The target is small ribosomal subunit protein uS15.

Target sequence: MALSVEEKAQIVAEYQQAAGDTGSPEVQVALLTANINKLQGHFKANDKDHHSRRGLIRMVNQRRKLLDYLKGKDTTRYSALIGRLGLRR

Starting binder sequence: SSEAYDELLSLMYVMVAAYENGNDELFREAARRLREAAEELDEEEAEEFRRAARVAETDDEEEYEFLYKEVQEMYERMEEEEEEQ

Backbone model:
């Protein structure tokens, strides 16, 4: 299950660091977070798709790498991002 | 059975993702389902999964990190087994 074009555009607009920003850590982490939430919403439908379940862990790992990068680069941006998204890291 | 194990593993994946997203409700729900599903296993097999479910009760970051590492090992093992087939 993937985010729609409209869903992606809304998240990019919320998290972009400058006009036209589609690739900053904030945007990428926010998109991964939304994808994880959307995929988990199908958990209660008894979906037995093995690829979907591996996708959860893959995205969590990708997001951890981006967050580790941001934390090393700018702890203020890191703290603001995790607070804004409600993440425990 | 293979399907039962897949369901338990799937619930552990959901626990980790929910925790990492700050979704406390789903984290606890997945843990509850994991404990219930583990009741159908032999006691030796079930203990591993019951320990994982208890992480939702303890609010202990060190216990969560053990769960995260265990899930990573399970994920990597499944990827290797699929490549061998």
């Amino acid at each position: 299950m993937a985010l729609s074009v409209e869903e992606k555009a809304q998240i990019v607009a919320e998290y972009q660091q400058a006009a036209g920003d589609t690739g900053s850590p904030e945007v990428q982490v926010a998109l991964l977070t939304a994808n994880i939430n959307k995929l988990q919403g199908h958990f209660k439908a008894n979906d037995k798709d093995h690829h979907s379940r591996r996708g959860l862990i893959r995205m969590v790992n990708q997001r951890r790498k981006l967050l580790d990068y941001l934390k090393g680069k700018d702890t203020t941006r890191y703290s603001a991002l995790i607070g804004r998204l409600g993440l425990r890291r | 059975s293979s399907e039962a194990y897949d369901e338990l593993l799937s619930l552990m994946y959901v626990m980790v993702a929910a925790y990492e997203n700050g979704n406390d409700e789903l984290f606890r729900e997945a843990a509850r389902r994991l404990r219930e599903a583990a009741e159908e296993l032999d006691e030796e097999e079930a203990e591993e999964f019951r320990r994982a479910a208890r992480v939702a009760e303890t609010d202990d970051e060190e216990e969560y990190e053990f769960l995260y590492k265990e899930v990573q090992e399970m994920y990597e093992r499944m990827e290797e087994e699929e490549e061998e087939q």

All structures and changes in binding described here are a computational model's predictions, not measurements.

Round 1 makes D6K and Y13M in the binder's first helix, and predicted binding stays about the same. Asp6 only grazes the target's His50 and Arg53, whereas the longer lysine rests against His50. Methionine covers the target's Arg53 and Ile57 as Tyr13 does, and binder Tyr19 gains a backbone hydrogen bond to the target's Arg88. The starting design remains the incumbent, the best design so far.

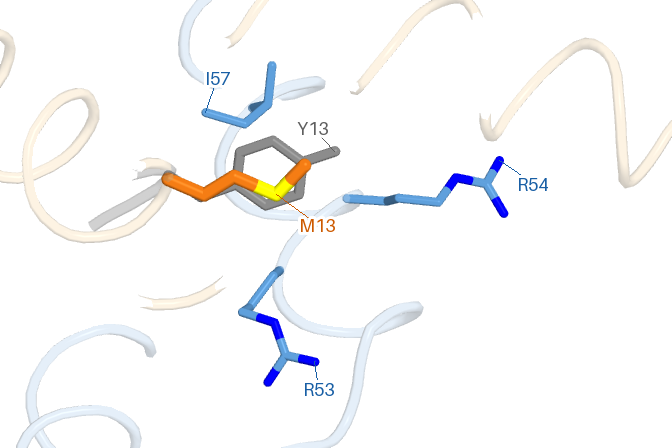
Y13M beside the target's Arg53, Arg54 and Ile57, with the old side chain gray, the new one orange and target residues blue. Dashes in these pictures mark polar contacts in a single prediction; only those that persist from model to model count as bonds in the text.

Round 2 tries Y13M alone, and it comes out level in the prediction. The flexible, nonpolar methionine again lies against the target's Arg53 and Ile57, so an aromatic ring seems dispensable in this design. Comparison with round 1 suggests that D6K adds little there. The tyrosine stays.

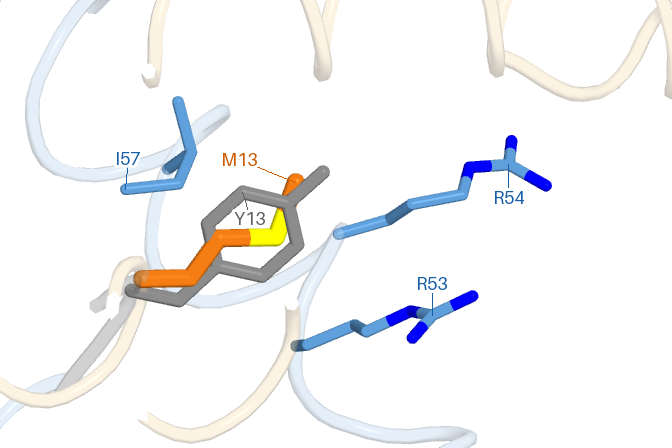
Y13M with the target's Arg53, Arg54 and Ile57.

Round 3 tests E7Q, with no real change in predicted binding. Binder Glu7 sits at the edge of the interface, just brushing the target's Arg53, and glutamine is similarly distant from the target's Asp47. Removing a charge so loosely engaged appears to matter little, and the mutation is not kept.

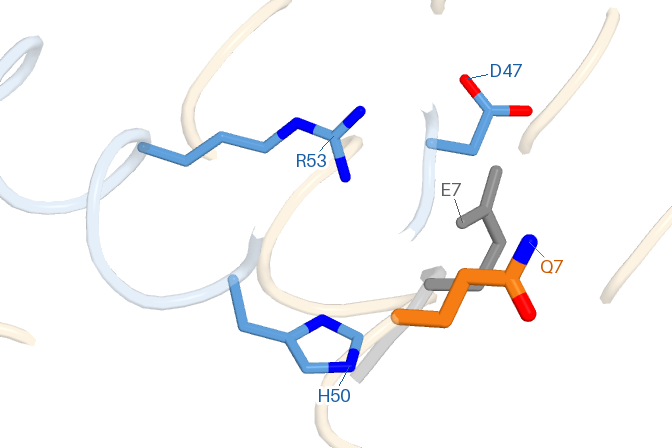
E7Q near the target's Asp47, His50 and Arg53.

Round 4 pairs V16H with E20D, and the variant is predicted to bind worse. In the first helix, Val16 lies against the target's Ile57, while the more polar histidine finds no lasting partner. Glu20 reaches the target's Val60 and Arg89, makes a backbone hydrogen bond to Arg63 and forms a salt bridge with Arg64. Aspartate, one carbon shorter, makes only a hydrogen bond between its backbone and that of the target's Arg88. Lost nonpolar contact, lost reach or both could explain the result, and both mutations are dropped.

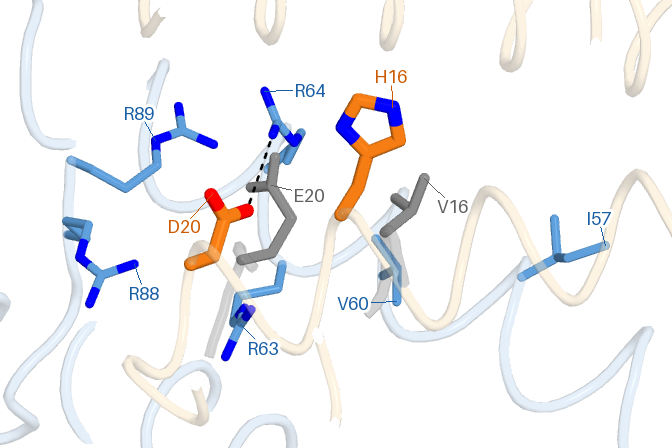
E20D and V16H with the target's Ile57, Val60, Arg63, Arg64, Arg88 and Arg89.

Round 5 brings Y13Q and N21F, which come out far behind in the prediction. The model cannot place this binder with confidence, so there are no new contacts to read. In the incumbent, Tyr13 covers the target's Arg53 and Ile57. Asn21, at the end of the first helix, touches the target's Ile36 and hydrogen-bonds to Asn37, Arg63 and the backbone of Thr33. A phenylalanine side chain cannot make those bonds, and glutamine offers less nonpolar surface than tyrosine, so either could be responsible.

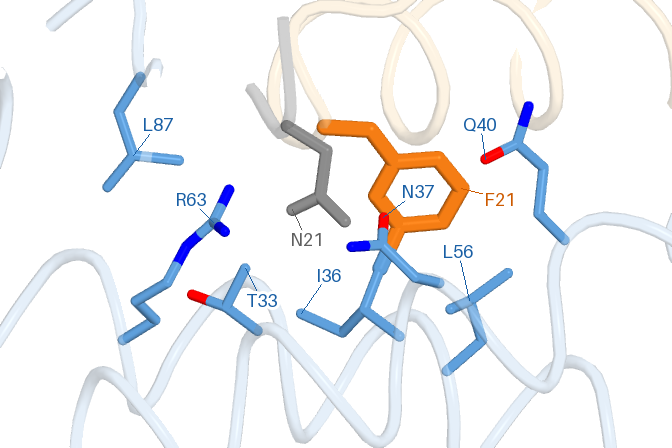
N21F among the target's Thr33, Ile36, Asn37, Gln40, Leu56, Arg63 and Leu87.

Round 6 makes Y75K in the fourth helix, and the design is predicted to bind better. Tyr75 lies against the target's Arg54 and Ile57; lysine keeps only Ile57, which its hydrocarbon stem suits. Elsewhere, binder Glu20 trades its backbone hydrogen bond to the target's Arg63 for one to the backbone of Arg88, and binder Asn21 loses the target's Thr33 and Ile36. These contacts do not readily explain the gain, especially with a positive charge added near arginines. Y75K is carried forward in the new incumbent.

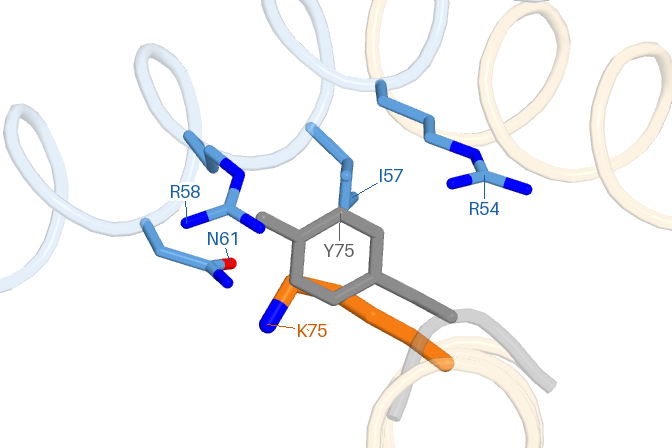
Y75K with the target's Arg54, Ile57, Arg58 and Asn61.

Round 7 combines A17K and Y19L, leaving the binder far less likely to bind, by the model. No reliable arrangement of the complex emerges. In the incumbent, the small Ala17 sits against the target's Leu56, and Tyr19 leans on its Arg88. A long, charged lysine may not fit that nonpolar spot, and leucine lacks the flat ring that suits an arginine, but the pair cannot be separated.

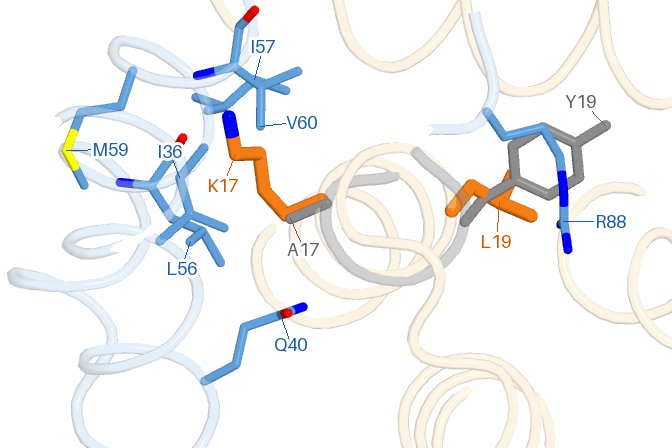
Y19L and A17K, laid onto the earlier design's pose, with the target's Ile36, Gln40, Leu56, Ile57, Met59, Val60 and Arg88.

In round 8, Y13W and R33K fall far behind in the prediction. Here too the binder's placement is uncertain. Tyr13 in the incumbent spans the target's Arg53, Arg54 and Ile57, while binder Arg33, in the second helix, lies on the target's Phe43 and forms a salt bridge with Asp47. Tryptophan may be too bulky, or lysine may lack the reach and flat end of arginine despite keeping its charge.

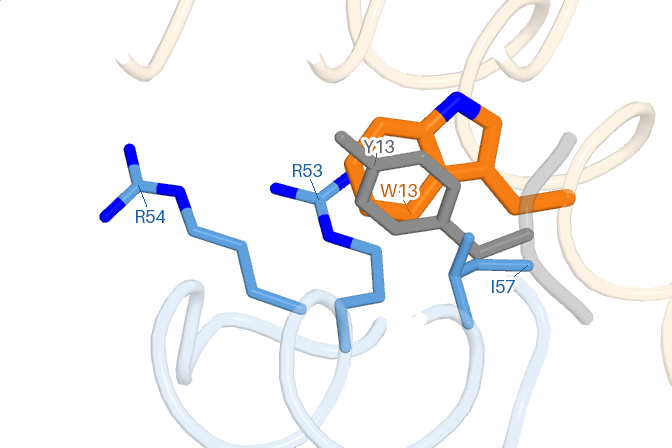
Y13W beside the target's Arg53, Arg54 and Ile57.

Round 9 introduces D24S and Y64F, and the prediction hardly moves. Serine gives up the salt bridge from binder Asp24 to the target's Arg88, but binder Asp59 now forms one, and Tyr19 adds a hydrogen bond to the same arginine. These substitutes may offset the loss. Binder position 64, in the fourth helix, only skims the target's Arg64 with either ring. The incumbent stands.

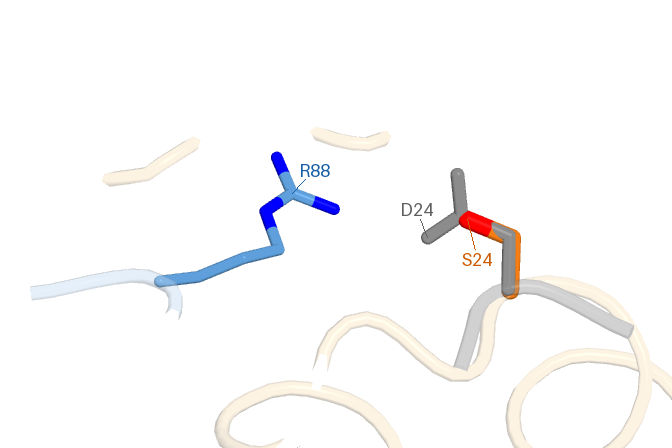
D24S and the target's Arg88.

Round 10 tries Y13F with Y19D, and this pair is predicted to bind far worse. The model settles on no trustworthy complex. Phenylalanine keeps the ring that Tyr13 lays on the target's Arg53, Arg54 and Ile57, losing only the hydroxyl. Aspartate removes the ring that Tyr19 offers the target's Arg88, although its charge might seem a good match. Rounds 7 and 10 both cast suspicion on replacing Tyr19, but neither isolates it.

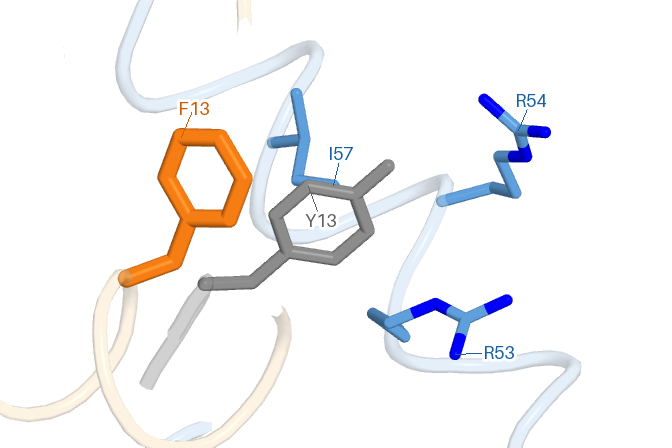
Y13F against the target's Arg53, Arg54 and Ile57.

Round 11 makes N21D, which ties with the incumbent in the prediction. Asn21 hydrogen-bonds to the target's Asn37 and Arg63, while the similarly sized aspartate forms a salt bridge with Arg63 instead. This looks like an even exchange, and Asn21 is retained.

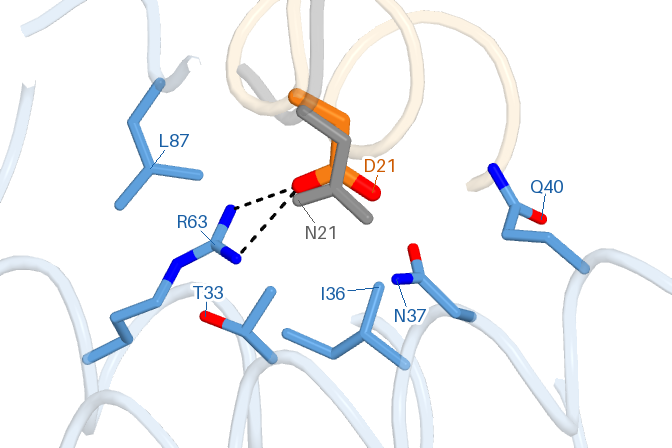
N21D among the target's Thr33, Ile36, Asn37, Gln40, Arg63 and Leu87.

With E7D and V14L, round 12 comes out well behind in the prediction. Binder Glu7 by now rests on the target's His50, and aspartate hydrogen-bonds to it and forms a salt bridge with Lys48. Val14, in the middle of the first helix, touches the target's Phe43 and Arg53 and makes a backbone hydrogen bond to Gln40; leucine keeps only Phe43. Binder Leu11 also loses that phenylalanine, although the second helix gains contacts with the target's Lys44. The larger leucine may keep the first helix from seating closely, but E7D could share the blame.

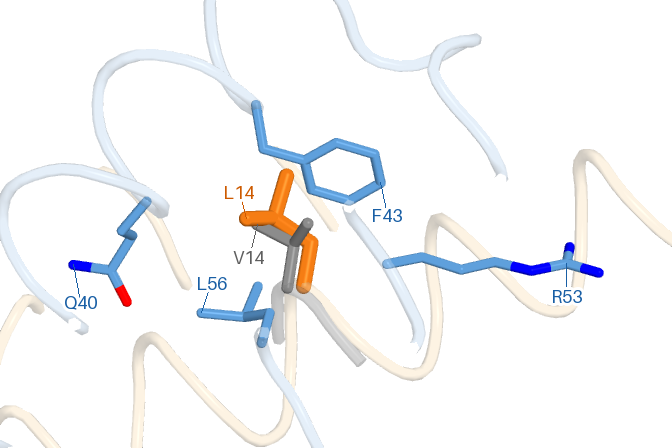
V14L with the target's Gln40, Phe43, Arg53 and Leu56.

Round 13 tests L8I and N21S, and the variant is less likely to bind, by the model. Binder position 8 has no consistent target contact with either side chain. Serine, shorter than Asn21, loses the hydrogen bonds to the target's Asn37 and Arg63 and merely grazes them and their surroundings. That is the more visible explanation, though isoleucine could also affect the binder's own helix. Neither is kept.

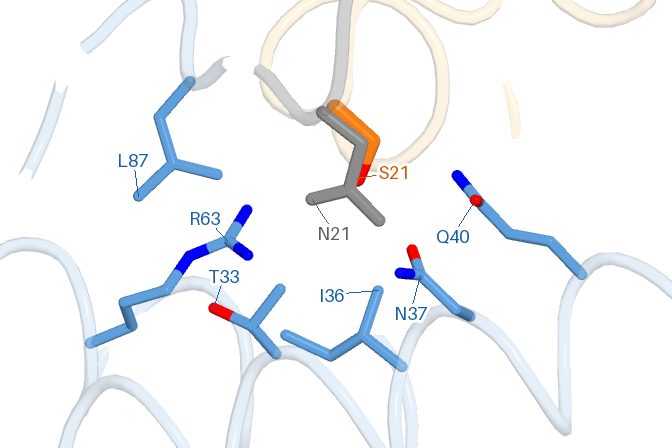
N21S among the target's Thr33, Ile36, Asn37, Gln40, Arg63 and Leu87.

Round 14 pairs D24Y with E65V, and the result is predicted to bind much worse. Tyrosine reduces the salt bridge between binder Asp24 and the target's Arg88 to a hydrogen bond. In the fourth helix, valine loses the salt bridge that Glu65 makes with the target's Arg64. The binder shifts: its Tyr13 moves from the target's Arg53 toward Val60 and Asn61, its Ser10 loses a hydrogen bond to Arg53, and its Leu11 leaves Phe43. The acids may help anchor the binder together, since Asp24 could be replaced in round 9 with Glu65 present.

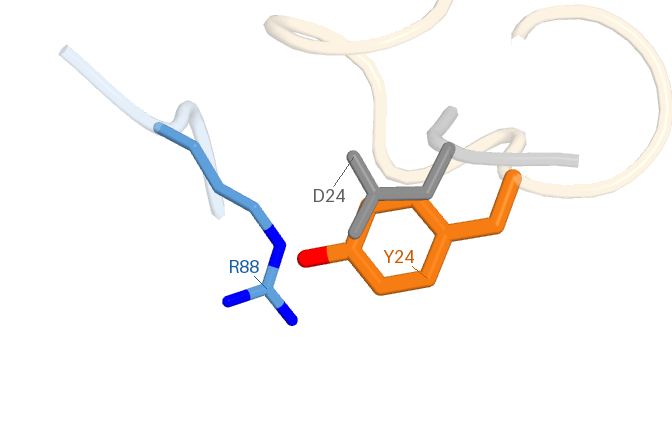
D24Y and the target's Arg88.

Round 15 combines D6K and L26I, and the design comes out ahead in the prediction. Lys6 gives up the salt bridge that Asp6 now makes with the target's Arg54 and lies on His50, despite bringing like charges close. In the second helix, Leu26 touches the target's Gln40 and Phe43, while isoleucine keeps only Gln40. The gain may come from how the neighbors settle: binder Val14 reaches the target's Leu56, Asn21 regains Ile36, and Glu25 forms a salt bridge with Lys44. Neither mutation can be credited separately, and both join Y75K in the new incumbent.

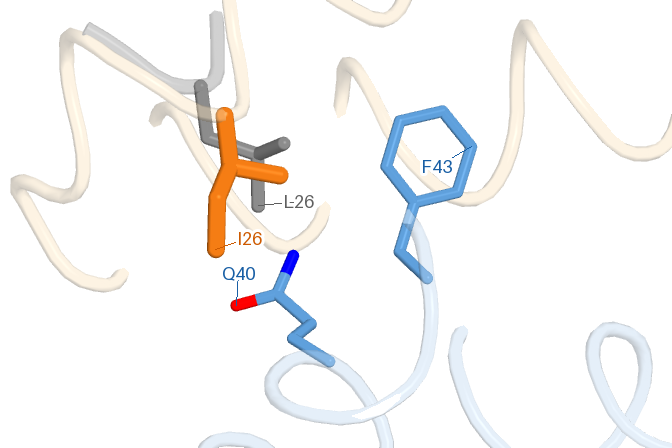
L26I with the target's Gln40 and Phe43.

Round 16 applies Y13M to this incumbent, and it is predicted to bind far worse. Tyr13 lies on the target's Arg54 and Ile57, and methionine touches both, plus Arg53. However, binder Val14 loses the target's Leu56, and binder Ser10 no longer nestles against Arg53. Perhaps the rigid ring supports the fit of this design in a way the starting design did not need. A mutation that was neutral in round 2 thus proves costly in a different sequence, and it is dropped.

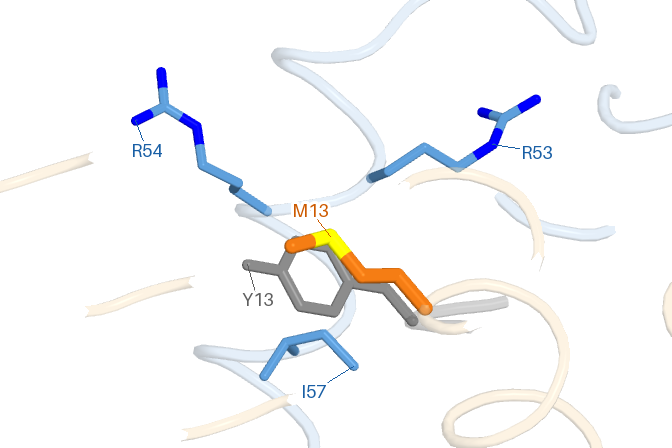
Y13M with the target's Arg53, Arg54 and Ile57.

Round 17 makes S10K and Q72H, which land far behind in the prediction. The small Ser10 fits against the target's His50 and Arg53 and hydrogen-bonds to the arginine, whereas lysine scarcely reaches His50. In the fourth helix, histidine loses the hydrogen bond from Gln72 to the target's Asn61. Binder Lys6 also leaves His50, and binder Glu82 loses its salt bridge with the target's Arg54. A long, positive side chain plausibly suits this basic patch poorly, though either mutation may contribute.

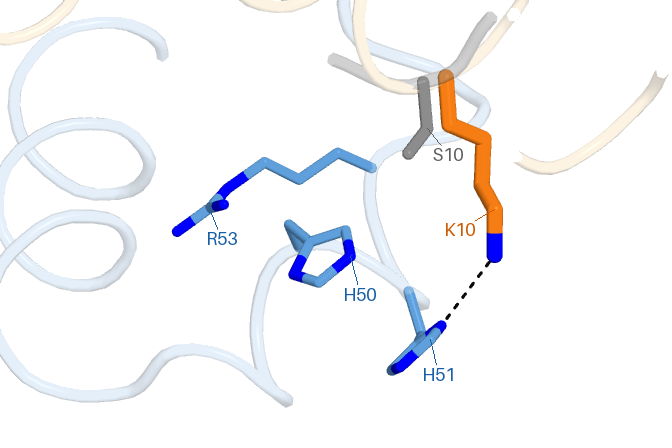
S10K near the target's His50, His51 and Arg53.

Round 18 tries Y13M with V14F, and the variant is much less likely to bind, by the model. Methionine keeps the tyrosine's contacts with the target's Arg54 and Ile57. Phenylalanine keeps Val14's contacts with the target's Gln40, Phe43 and Leu56 but loses Arg53, and binder Leu11 comes off Phe43, as in round 12. Crowding is plausible, but Y13M alone already causes a large predicted loss, so the cost of V14F is unknown. The incumbent is unchanged.

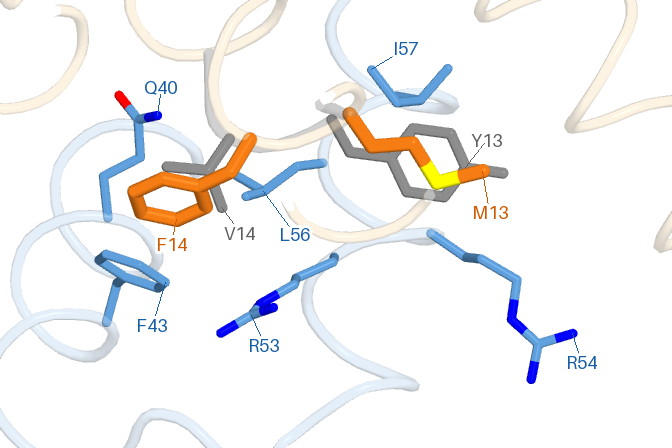
V14F and Y13M with the target's Gln40, Phe43, Arg53, Arg54, Leu56 and Ile57.

The best design overall is the one from round 15, carrying D6K, L26I and Y75K. It is predicted to bind far better than the starting design, and the model is confident of its interface.

Final binder sequence: SSEAYKELLSLMYVMVAAYENGNDEIFREAARRLREAAEELDEEEAEEFRRAARVAETDDEEEYEFLYKEVQEMKERMEEEEEEQ

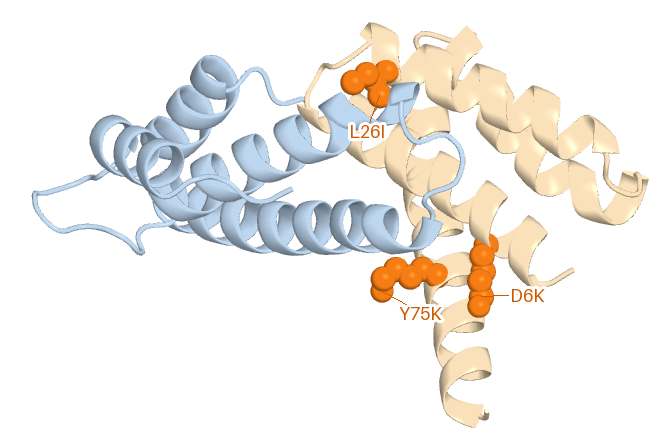
The final complex, with the target pale blue, the binder pale orange and the side chains that differ from the start as orange spheres.

The predictions favor a binder whose first helix lies closely along the target's Phe43, Leu56 and Ile57. Nonpolar side chains carry this contact: binder Leu11, the compact Val14, Val16 and Ala17, and Tyr13, which is the safest choice at its position. Along the fourth helix, binder Val71 and Lys75 also cover the target's Ile57, with lysine preferred to tyrosine at 75. Lys6 and Ile26 are favored as a pair.

Around this core, the favored design gives the target's polar residues partners of suitable length. It has a small hydrogen-bonding Ser10 for the target's Arg53, Asn21 for its Arg63 (aspartate does about as well), and Gln72 for its Asn61. The long acids Glu20 and Glu65 meet the target's Arg64, and Glu82 meets its Arg54. Binder Tyr19 and a nearby acid attend to the target's Arg88, while binder Arg33 spans its Phe43 and Asp47.

The predictions discourage bulk at binder positions 10, 14 and 17, shortening Glu20, replacing Tyr19, giving up the polar bonds at 21, and removing Asp24 and Glu65 together. These cautions come from paired mutations, so each is provisional. Matching charges is not a sufficient guide on this arginine-rich surface, since both predicted improvements add a lysine, and a substitution tolerated in one design needs checking again in the next.